# Reading an antibody interface with a tail assembly chaperone

A methionine, oily and flexible, sits between a proline and a lysine in a loop of the tail assembly chaperone E/41/14-like protein from Actinomycetes. That loop and the neighbouring helices form the target site for an antibody Fv. Every structure and binding outcome here is a computational prediction, and none comes from an assay.

Target sequence: MLTLKITGDNGFDDEVTAKPRHVLLFERVSGIPFSQLEDGISMANLYQLGHLVMKMTHPDVTPMKLSEFEETFDVLPVGGEQEPDPGHAGA

Starting Fv: VH: EVQLVQSGAEVKKPGESLKISCKGSGYTFTKYLMGWVRQMPGKGLEWMGDIRIAVSKVYYSEKFKVQVTISADKSISTAYLQWSSLKASDTAMYYCARLQYHGSWFIAYWGQGTLVTVSS VL: DIVMTQTPLSLSVTPGQPASISCRSSQSLLDEYLTLVLHWYLQKPGQSPQLLIYEASNRNEGVPDRFSGSGSGTDFTLKISRVEAEDVGVYYCMQTNDKPFTFGQGTKVEIK

The two are predicted to dock like this:
Amino acid sequence: MLTLKITGDNGFDDEVTAKPRHVLLFERVSGIPFSQLEDGISMANLYQLGHLVMKMTHPDVTPMKLSEFEETFDVLPVGGEQEPDPGHAGA
Amino acid sequence: EVQLVQSGAEVKKPGESLKISCKGSGYTFTKYLMGWVRQMPGKGLEWMGDIRIAVSKVYYSEKFKVQVTISADKSISTAYLQWSSLKASDTAMYYCARLQYHGSWFIAYWGQGTLVTVSS
Amino acid sequence: DIVMTQTPLSLSVTPGQPASISCRSSQSLLDEYLTLVLHWYLQKPGQSPQLLIYEASNRNEGVPDRFSGSGSGTDFTLKISRVEAEDVGVYYCMQTNDKPFTFGQGTKVEIK
């Protein structure tokens, strides 16, 4: 079960959880096997997964096109990934 | 039961302003997109634009961008289509259309239509 | 803009006979998440349009099973297995894959 922290320029700010059927669709469209998601996901693939999940769960606030989503939303993994905390105290 | 009830027919003269309405009931108004479709006499359907009510973001088809204003009032579950200065070429039937999402947005419900006649 | 072209523009059908309406788009309507973003509407005389088929092949609730949709990419078809008098009207395809959303020109179906 994959949970993402998603924040948008339109004020959206929540965690969303990818259901198994969302992950299956992601595998089909991206070509990235589910097993590779656990070993580390590229930022491009993270945003694609986030966009897919957001369209399925919050279509009313989600841009139709991935390119607009990438420009106006931030996506971070949750629960299976350490925060990039080494810099948060100095940033 | 989902219902879209539009304001009544209008007879106007060129240069007059007009605001027509579409009241949605039987559903959560802010969860869906509302669009406007024009049908000129004897012609097909044209998408004018839509409003993402949850975030008050409006899209206009280029043809209508400076012709009309699309808005909504969440407190009374009503969408609006508005002209500041009507032309005879604005004579048409206007439908509100509630979009529904499955894997894409599509029109699931239509209003009954508002006939706008603009003549001297 | 995505151009939607319907053929034929007019169709006269003997009751009980099949009918087929074609819709071609200027761009693929298979979106990046594998949805076919093509819908079919019927406008009966004097009425608002009504949804028949969404996403190429899904019948809307209450639509008889004599209506079916198919297609892929840029070529889509609406079929009526046995045309009835109540099926008279203008049929429109519509894409919602990219804005502005666009309709085909309409296909007028009438009874012979």
């Amino acid at each position: 079960m994959l949970t993402l922290k998603i924040t948008g320029d339109n004020g959206f700010d929540d965690e969303v959880t990818a259901k198994p059927r969302h992950v299956l669709l992601f595998e089909r469209v991206s070509g990235i096997p589910f097993s590779q998601l656990e070993d580390g996901i590229s930022m491009a693939n993270l945003y694609q997964l986030g966009h897919l999940v957001m369209k399925m769960t919050h279509p009313d606030v989600t841009p139709m096109k991935l390119s607009e989503f990438e420009e106006t939303f931030d996506v971070l993994p949750v629960g299976g990934e350490q925060e990039p905390d080494p810099g948060h105290a100095g940033a | 039961e989902v219902q879209l009830v539009q304001s009544g027919a209008e007879v106007k003269k060129p240069g007059e302003s007009l605001k027509i309405s579409c009241k949605g009931s039987g559903y959560t108004f802010t969860k869906y997109l509302m669009g406007w479709v024009r049908q000129m006499p004897g012609k097909g359907l044209e998408w004018m634009g839509d409003i993402r009510i949850a975030v008050s973001k409006v899209y206009y088809s280029e043809k209508f961008k400076v012709q009309v204003t699309i808005s909504a009032d969440k407190s009374i579950s009503t969408a609006y289509l508005q002209w500041s200065s009507l032309k005879a070429s604005d004579t048409a039937m206007y439908y509100c259309a509630r979009l529904q999402y499955h894997g894409s947005w599509f029109i699931a419900y239509w209003g009954q239509g508002t006939l706008v006649t603009v003549s001297s | 803009d995505i151009v939607m072209t319907q053929t034929p523009l007019s169709l006269s059908v003997t009751p009980g006979q099949p009918a087929s309406i074609s819709c071609r788009s200027s761009q693929s309507l298979l979106d990046e998440y594998l949805t076919l973003v093509l819908h079919w509407y019927l406008q009966k005389p004097g009425q608002s349009p009504q949804l028949l088929i969404y996403e190429a092949s899904n019948r809307n609730e209450g639509v008889p099973d004599r209506f079916s949709g198919s297609g892929s990419g840029t070529d889509f078809t609406l079929k009526i297995s046995r045309v009835e008098a109540e099926d008279v009207g203008v049929y429109y395809c519509m894409q919602t894959n990219d804005k502005p959303f666009t309709f085909g020109q309409g296909t007028k179906v009438e009874i012979k």

Binder residues are marked VH or VL, and numbering runs sequentially along each chain. Each candidate is compared with the parent sequence, meaning the best design so far.

## The VL loops at the target's helices

VL Tyr33 lies in CDR-L1. What happens when VL Tyr33→Phe removes its hydroxyl? The candidate ranks worse. The tyrosine rests against target His51, Leu52 and Lys55 and hydrogen-bonds to His51. Phenylalanine cannot make that bond, a plausible cause of the decline, although its own position is too uncertain to interpret.

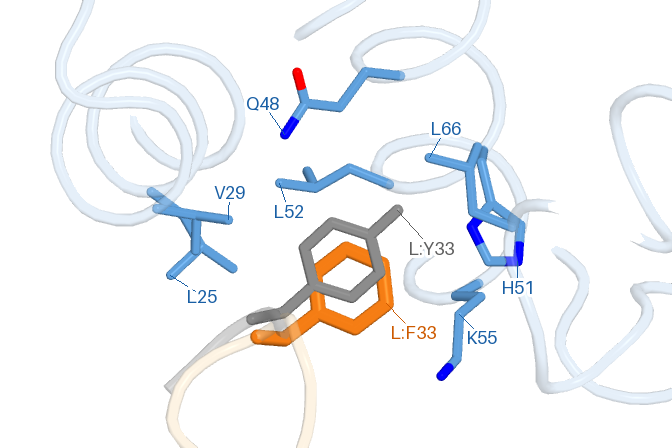
VL Tyr33→Phe near target His51, Leu52 and Lys55, with the old side chain gray, the new one orange and target residues blue. Here and below, any dashes link polar atoms that lie close in one sampled model; the discussion ignores those that don't recur across predictions.

Can two acidic side chains become hydrophobic, with VL Glu32→Val in CDR-L1 and VL Asp98→Leu in CDR-L3? The modelled interface deteriorates sharply. In the parent, VL Glu32 hydrogen-bonds to the backbone of target Leu66, while VL Asp98 only grazes target Met64 and Lys65. Neither new side chain can hydrogen-bond, but the candidate has no reliable placement and the two effects cannot be separated.

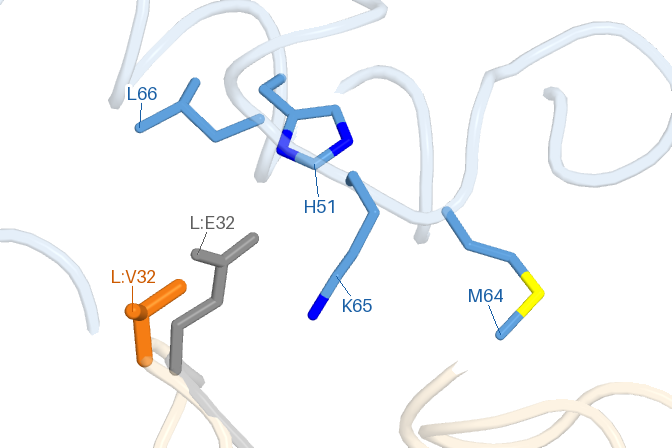
VL Glu32→Val near target His51, Met64, Lys65 and Leu66.

## The VH loops around target Pro59

How does a negative charge fare in CDR-H3, introduced by VH Tyr101→Glu? It is predicted to diminish binding greatly. The tyrosine lies against target Lys55 and Pro59, whose hydrocarbon portions suit a ring. Where glutamate would settle is unclear, but the result suggests that nonpolar packing matters more here than a possible charge pair with the lysine.

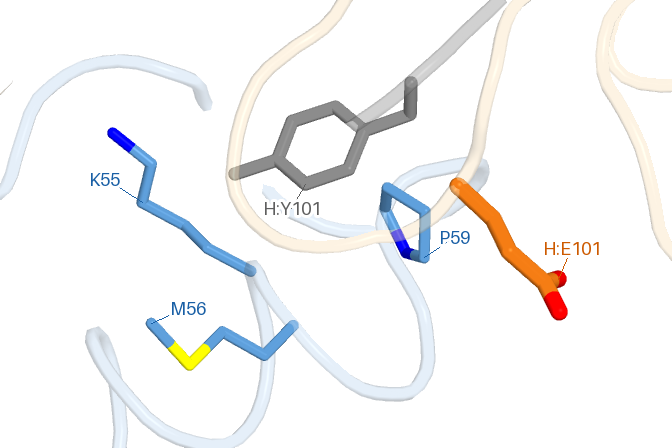
VH Tyr101→Glu beside target Lys55, Met56 and Pro59.

What about trading a charge for a ring in CDR-H2, with VH Arg52→Tyr? This candidate ranks far better and becomes the parent sequence. Arginine hydrogen-bonds to the backbone of target Pro59, Asp60 and Thr62, whereas tyrosine simply leans on Asp60.

The neighbours change too. VH Val55 now meets target Val61, and VH Tyr59 packs against and hydrogen-bonds to target Glu68, which loses its salt bridge with VH Lys57. The ring seems to let the whole CDR sit more favorably, outweighing the polar contacts given up.

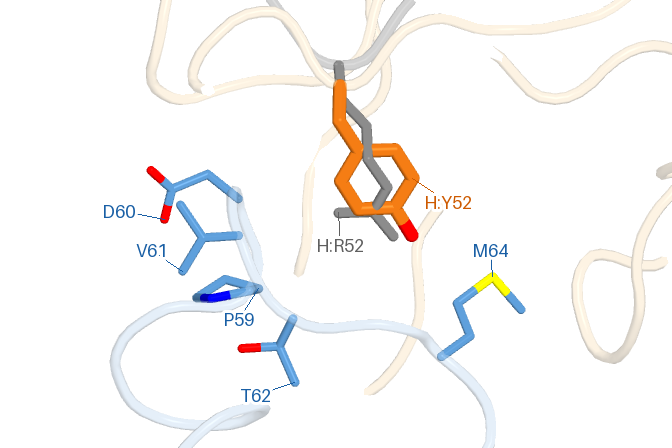
VH Arg52→Tyr beside target Pro59, Asp60, Val61 and Thr62.

## VL positions near target His51 and Met64

Would an acid suit CDR-L1, as in VL Tyr33→Asp? The modelled interface deteriorates badly. No dependable bound arrangement emerges, but aspartate is probably too short and polar to replace a ring spanning target His51, Leu52 and Lys55.

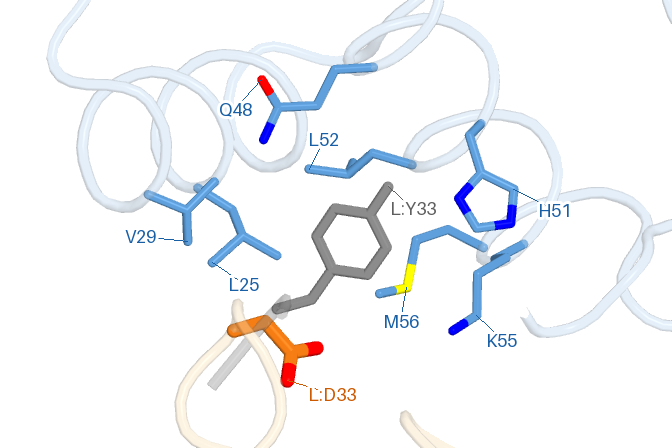
VL Tyr33→Asp, overlaid on the parent's pose, near target His51, Leu52 and Lys55.

Does a longer, neutral side chain behave differently in VL Tyr33→Gln? It too ranks far worse than the parent. Glutamine could in principle hydrogen-bond to target His51, though its contacts cannot be assigned with confidence. Hydrogen-bonding ability without the broad aromatic face appears insufficient.

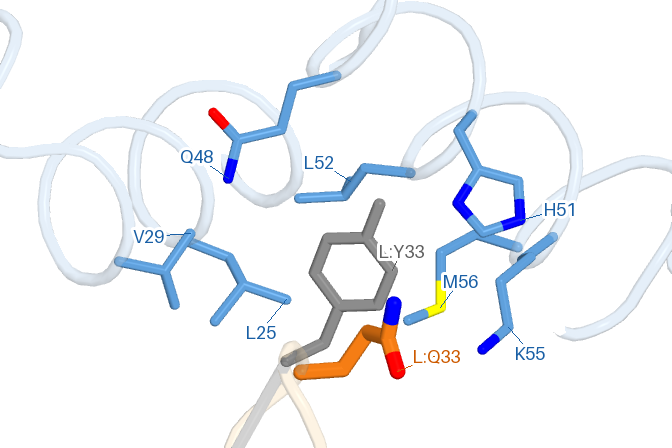
VL Tyr33→Gln, overlaid on the parent's pose, near target Val29, His51 and Leu52.

What follows from VL Thr96→Ile, which makes CDR-L3 more hydrophobic? The swap is predicted to diminish binding substantially. Threonine only brushes target Met64, and the isoleucine variant cannot be placed reliably, so the contacts do not explain a loss this large.

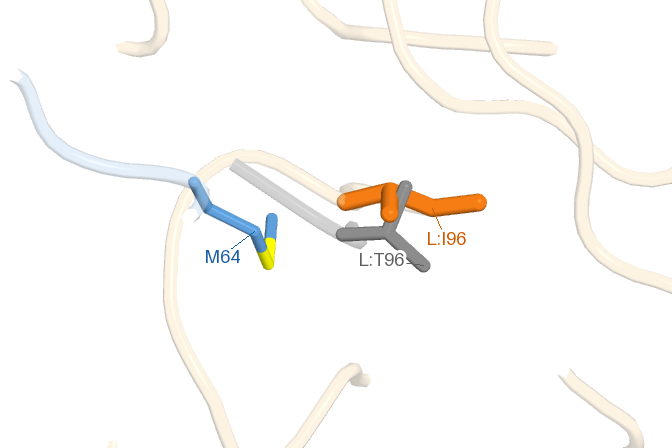
VL Thr96→Ile next to target Met64.

## Tyrosines in CDR-H3 and CDR-H1

What does removing a hydroxyl do in CDR-H3, through VH Tyr101→Phe? The modelled interface improves, and the swap is carried forward. Phenylalanine keeps the contacts with target Lys55 and Pro59 and adds Met56. Elsewhere, VL Asp31 gains a salt bridge to target Lys55, and VL Tyr33 reaches target Val29. Together with the glutamate result, this suggests a patch that prefers a nonpolar ring.

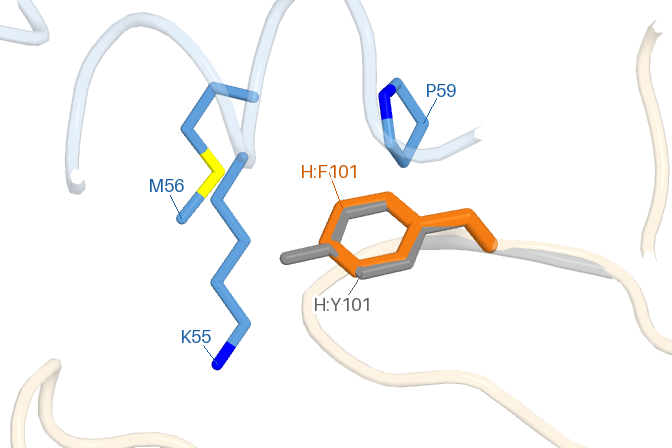
VH Tyr101→Phe beside target Lys55, Met56 and Pro59.

How does the design respond to VH Tyr32→His in CDR-H1? Its ranking is essentially unchanged, so the parent sequence stays. Neither side chain makes lasting contact with the target, which fits the lack of effect.

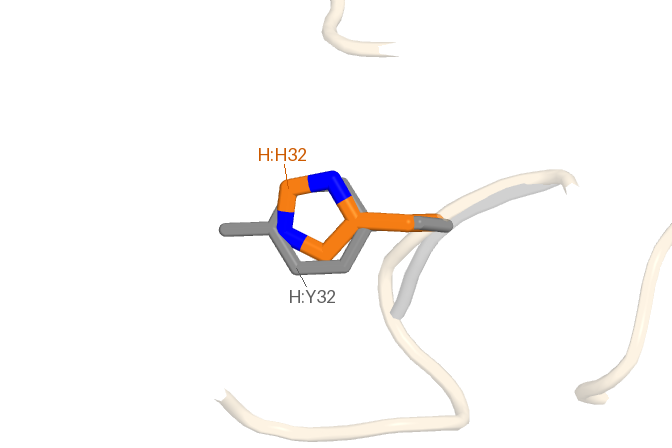
VH Tyr32→His, with no target residue close enough to be drawn.

## Along the target's helices and loop

What if CDR-L1 takes a long, positive side chain through VL Tyr33→Arg? The candidate ranks far worse. The parent's tyrosine touches target Val29, His51, Leu52 and Lys55 and keeps its bond to His51. Arginine's placement is unresolved, but its charge may be unwelcome on a partly hydrophobic surface beside a lysine.

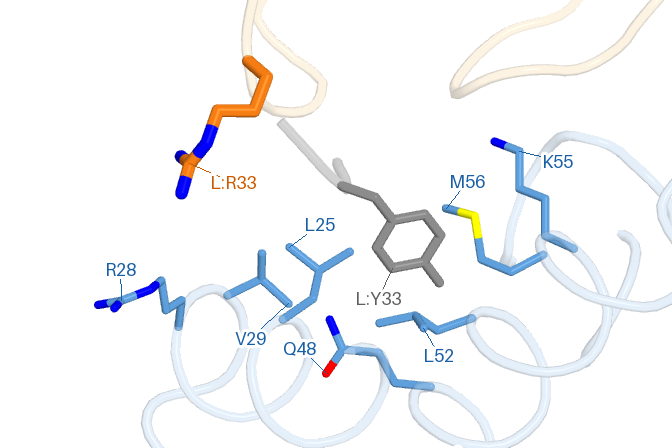
VL Tyr33→Arg, overlaid on the parent's pose, near target Arg28, Val29, Leu52 and Lys55.

And a positive charge in CDR-H2, from VH Tyr52→Lys? Predicted binding diminishes steeply. Tyrosine presses against target Asp60, while lysine only skims Asp60 and Thr62. VH Tyr59 also loses its hold on target Glu68, and VH Trp105 parts from target Met64. An opposite charge nearby evidently does not guarantee a salt bridge.

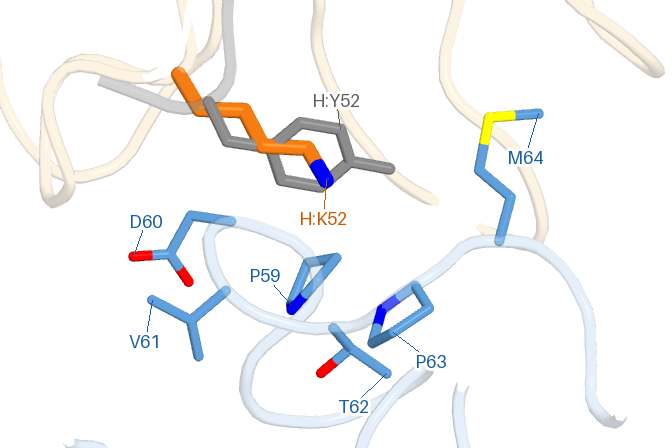
VH Tyr52→Lys near target Asp60, Thr62 and Met64.

What happens when VL Phe101→Gly removes a CDR-L3 side chain altogether? The modelled interface deteriorates. Phenylalanine packs against target Met64, whereas glycine makes no stable contact. VH Trp105 loses that methionine too, and the salt bridge from VL Asp31 to target Lys55 disappears, so the ring may help position both chains.

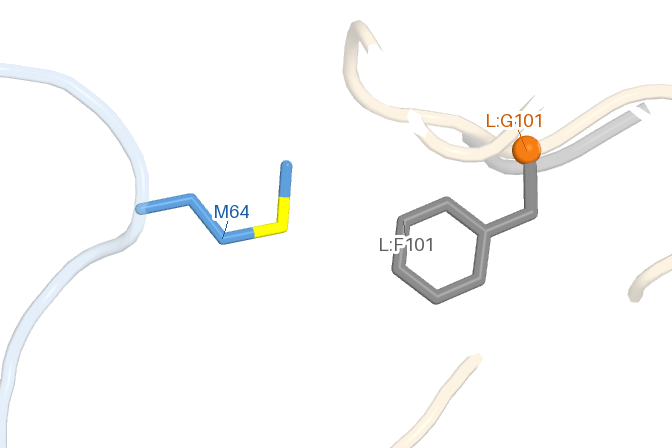
VL Phe101→Gly next to target Met64.

With CDR-H3 now altered, how does the reversal VH Tyr52→Arg fare? It ranks far worse. Arginine recovers its bonds to the backbone of target Pro59, Asp60 and Thr62, and VH Lys57 again pairs with target Glu68. However, packing is lost between VH Tyr59 and target Glu68, and between VH Trp105 and target Met64. Once more, the fit of the neighbours seems to count for more than those polar contacts.

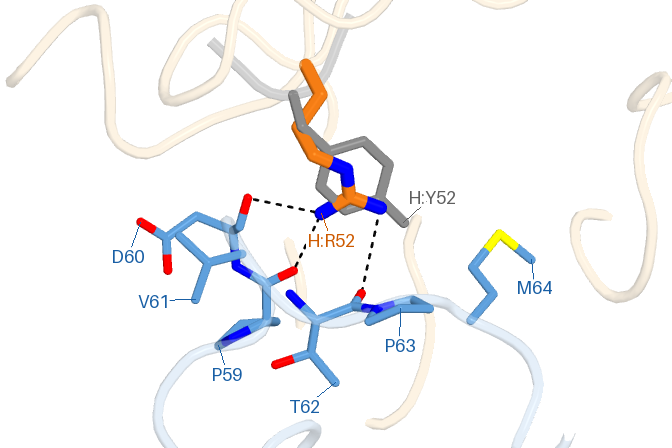
VH Tyr52→Arg beside target Pro59, Asp60 and Thr62.

## The VH rim

What comes of combining VH Tyr32→His in CDR-H1 with VH Gly103→Lys in CDR-H3? The pair is predicted to boost binding, and both swaps enter the parent sequence. VH His32 still has no persistent target contact. VH Lys103 lightly touches target Lys55 and Met56, where glycine grazes only Lys55.

Because the histidine swap alone is neutral on the same parent, the lysine probably contributes, by itself or together with the histidine. Such faint contacts do not reveal how.

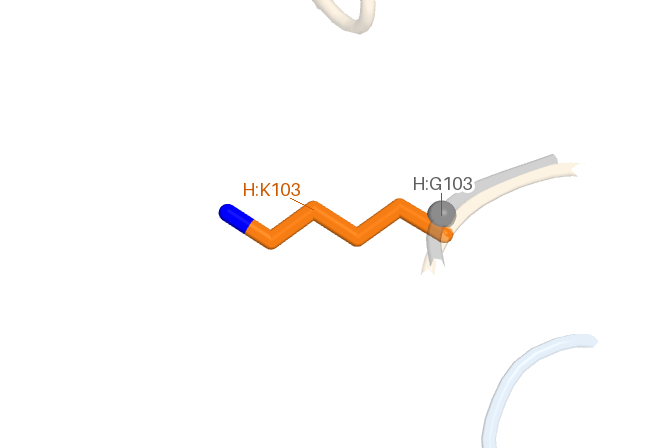
VH Gly103→Lys, with no target residue close enough to be drawn.

## The rings facing target His51 and Asp60

How does VL Tyr33→Phe behave on this updated parent? The modelled interface again deteriorates. Phenylalanine keeps target Leu52 and Lys55 and picks up Leu25 and Met56, but leaves Val29 and His51. VL Glu32 replaces VL Asp31 as the salt-bridge partner of target Lys55, while VH Phe101 loses contact with that lysine and VH Trp105 with target Met64. The hydroxyl's bond to target His51 probably holds the ring in a position that suits the surrounding contacts.

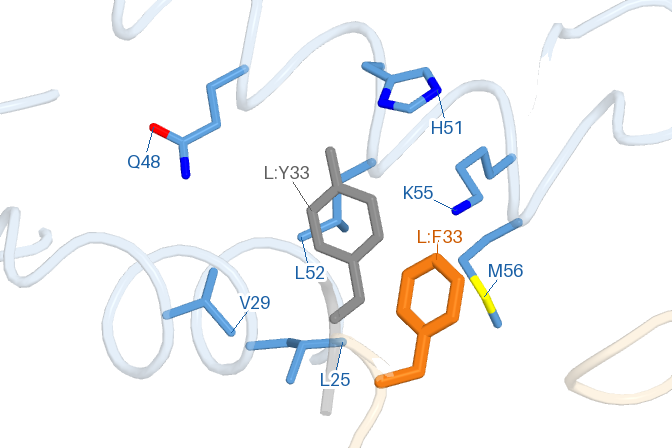
VL Tyr33→Phe among target Leu25, His51, Leu52, Lys55 and Met56.

What does a small polar residue do in CDR-H2, with VH Tyr52→Ser? This candidate ranks worse. Serine hydrogen-bonds to the backbone of target Asp60 in place of the ring's packing. Meanwhile, the parent's salt bridge from VH Lys31 to target Asp60 is lost, as are the contacts of VH Tyr59 with target Glu68. Serine seems too small to support its neighbours as tyrosine does.

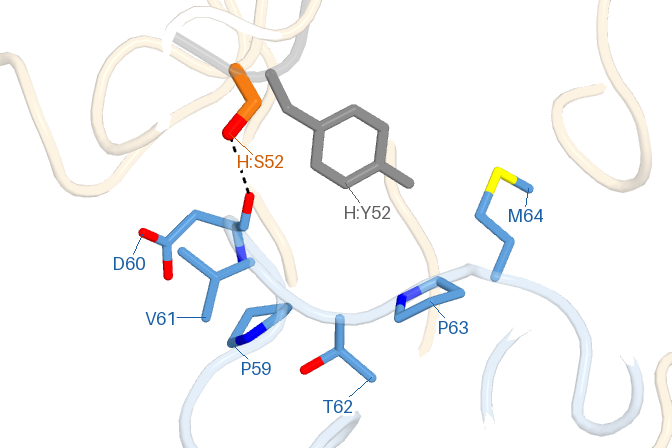
VH Tyr52→Ser beside target Pro59, Asp60 and Val61.

## The whole interface

The best design carries VH Tyr32→His, VH Arg52→Tyr, VH Tyr101→Phe and VH Gly103→Lys, with VL unchanged. It ranks far better than the start, and its interface is predicted with confidence.

Final Fv: VH: EVQLVQSGAEVKKPGESLKISCKGSGYTFTKHLMGWVRQMPGKGLEWMGDIYIAVSKVYYSEKFKVQVTISADKSISTAYLQWSSLKASDTAMYYCARLQFHKSWFIAYWGQGTLVTVSS VL: DIVMTQTPLSLSVTPGQPASISCRSSQSLLDEYLTLVLHWYLQKPGQSPQLLIYEASNRNEGVPDRFSGSGSGTDFTLKISRVEAEDVGVYYCMQTNDKPFTFGQGTKVEIK

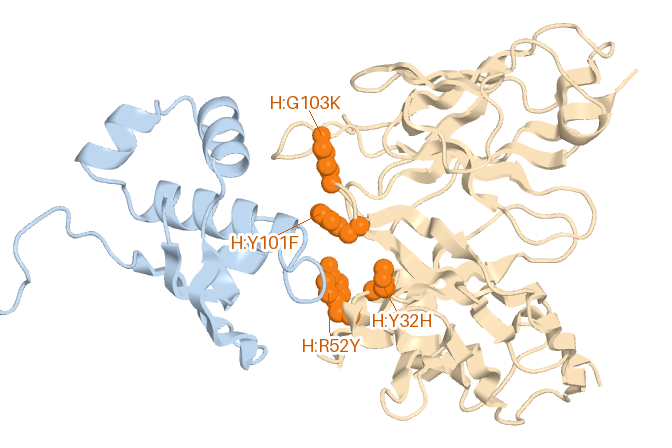
The whole final complex, with the target pale blue, the binder pale orange and side chains that differ from the start as orange spheres.

The predictions favor aromatic side chains, each matched to its patch. VL position 33 prefers tyrosine, whose ring covers target Val29, His51, Leu52 and Lys55 while its hydroxyl bonds to His51. VH position 101 prefers phenylalanine against target Lys55, Met56 and Pro59. Along the target's loop, the favored arrangement puts VH Tyr52 against target Asp60, with VL Phe101 and VH Trp105 sharing target Met64.

Polar contacts surround these rings in the model: VH Lys31 with target Asp60, VH Tyr59 with target Glu68, VL Asp31 with target Lys55, VL Asn97 with target Lys65, and VL Glu32 with the backbone of target Leu66. At the rim, VH Lys103 is favored in the company of VH His32.

The predictions argue against replacing the tested interface rings with charged or small residues, against isoleucine at VL position 96, and against making VL positions 32 and 98 hydrophobic together. They favor keeping the aromatic packing intact, even where a swap would offer extra hydrogen bonds.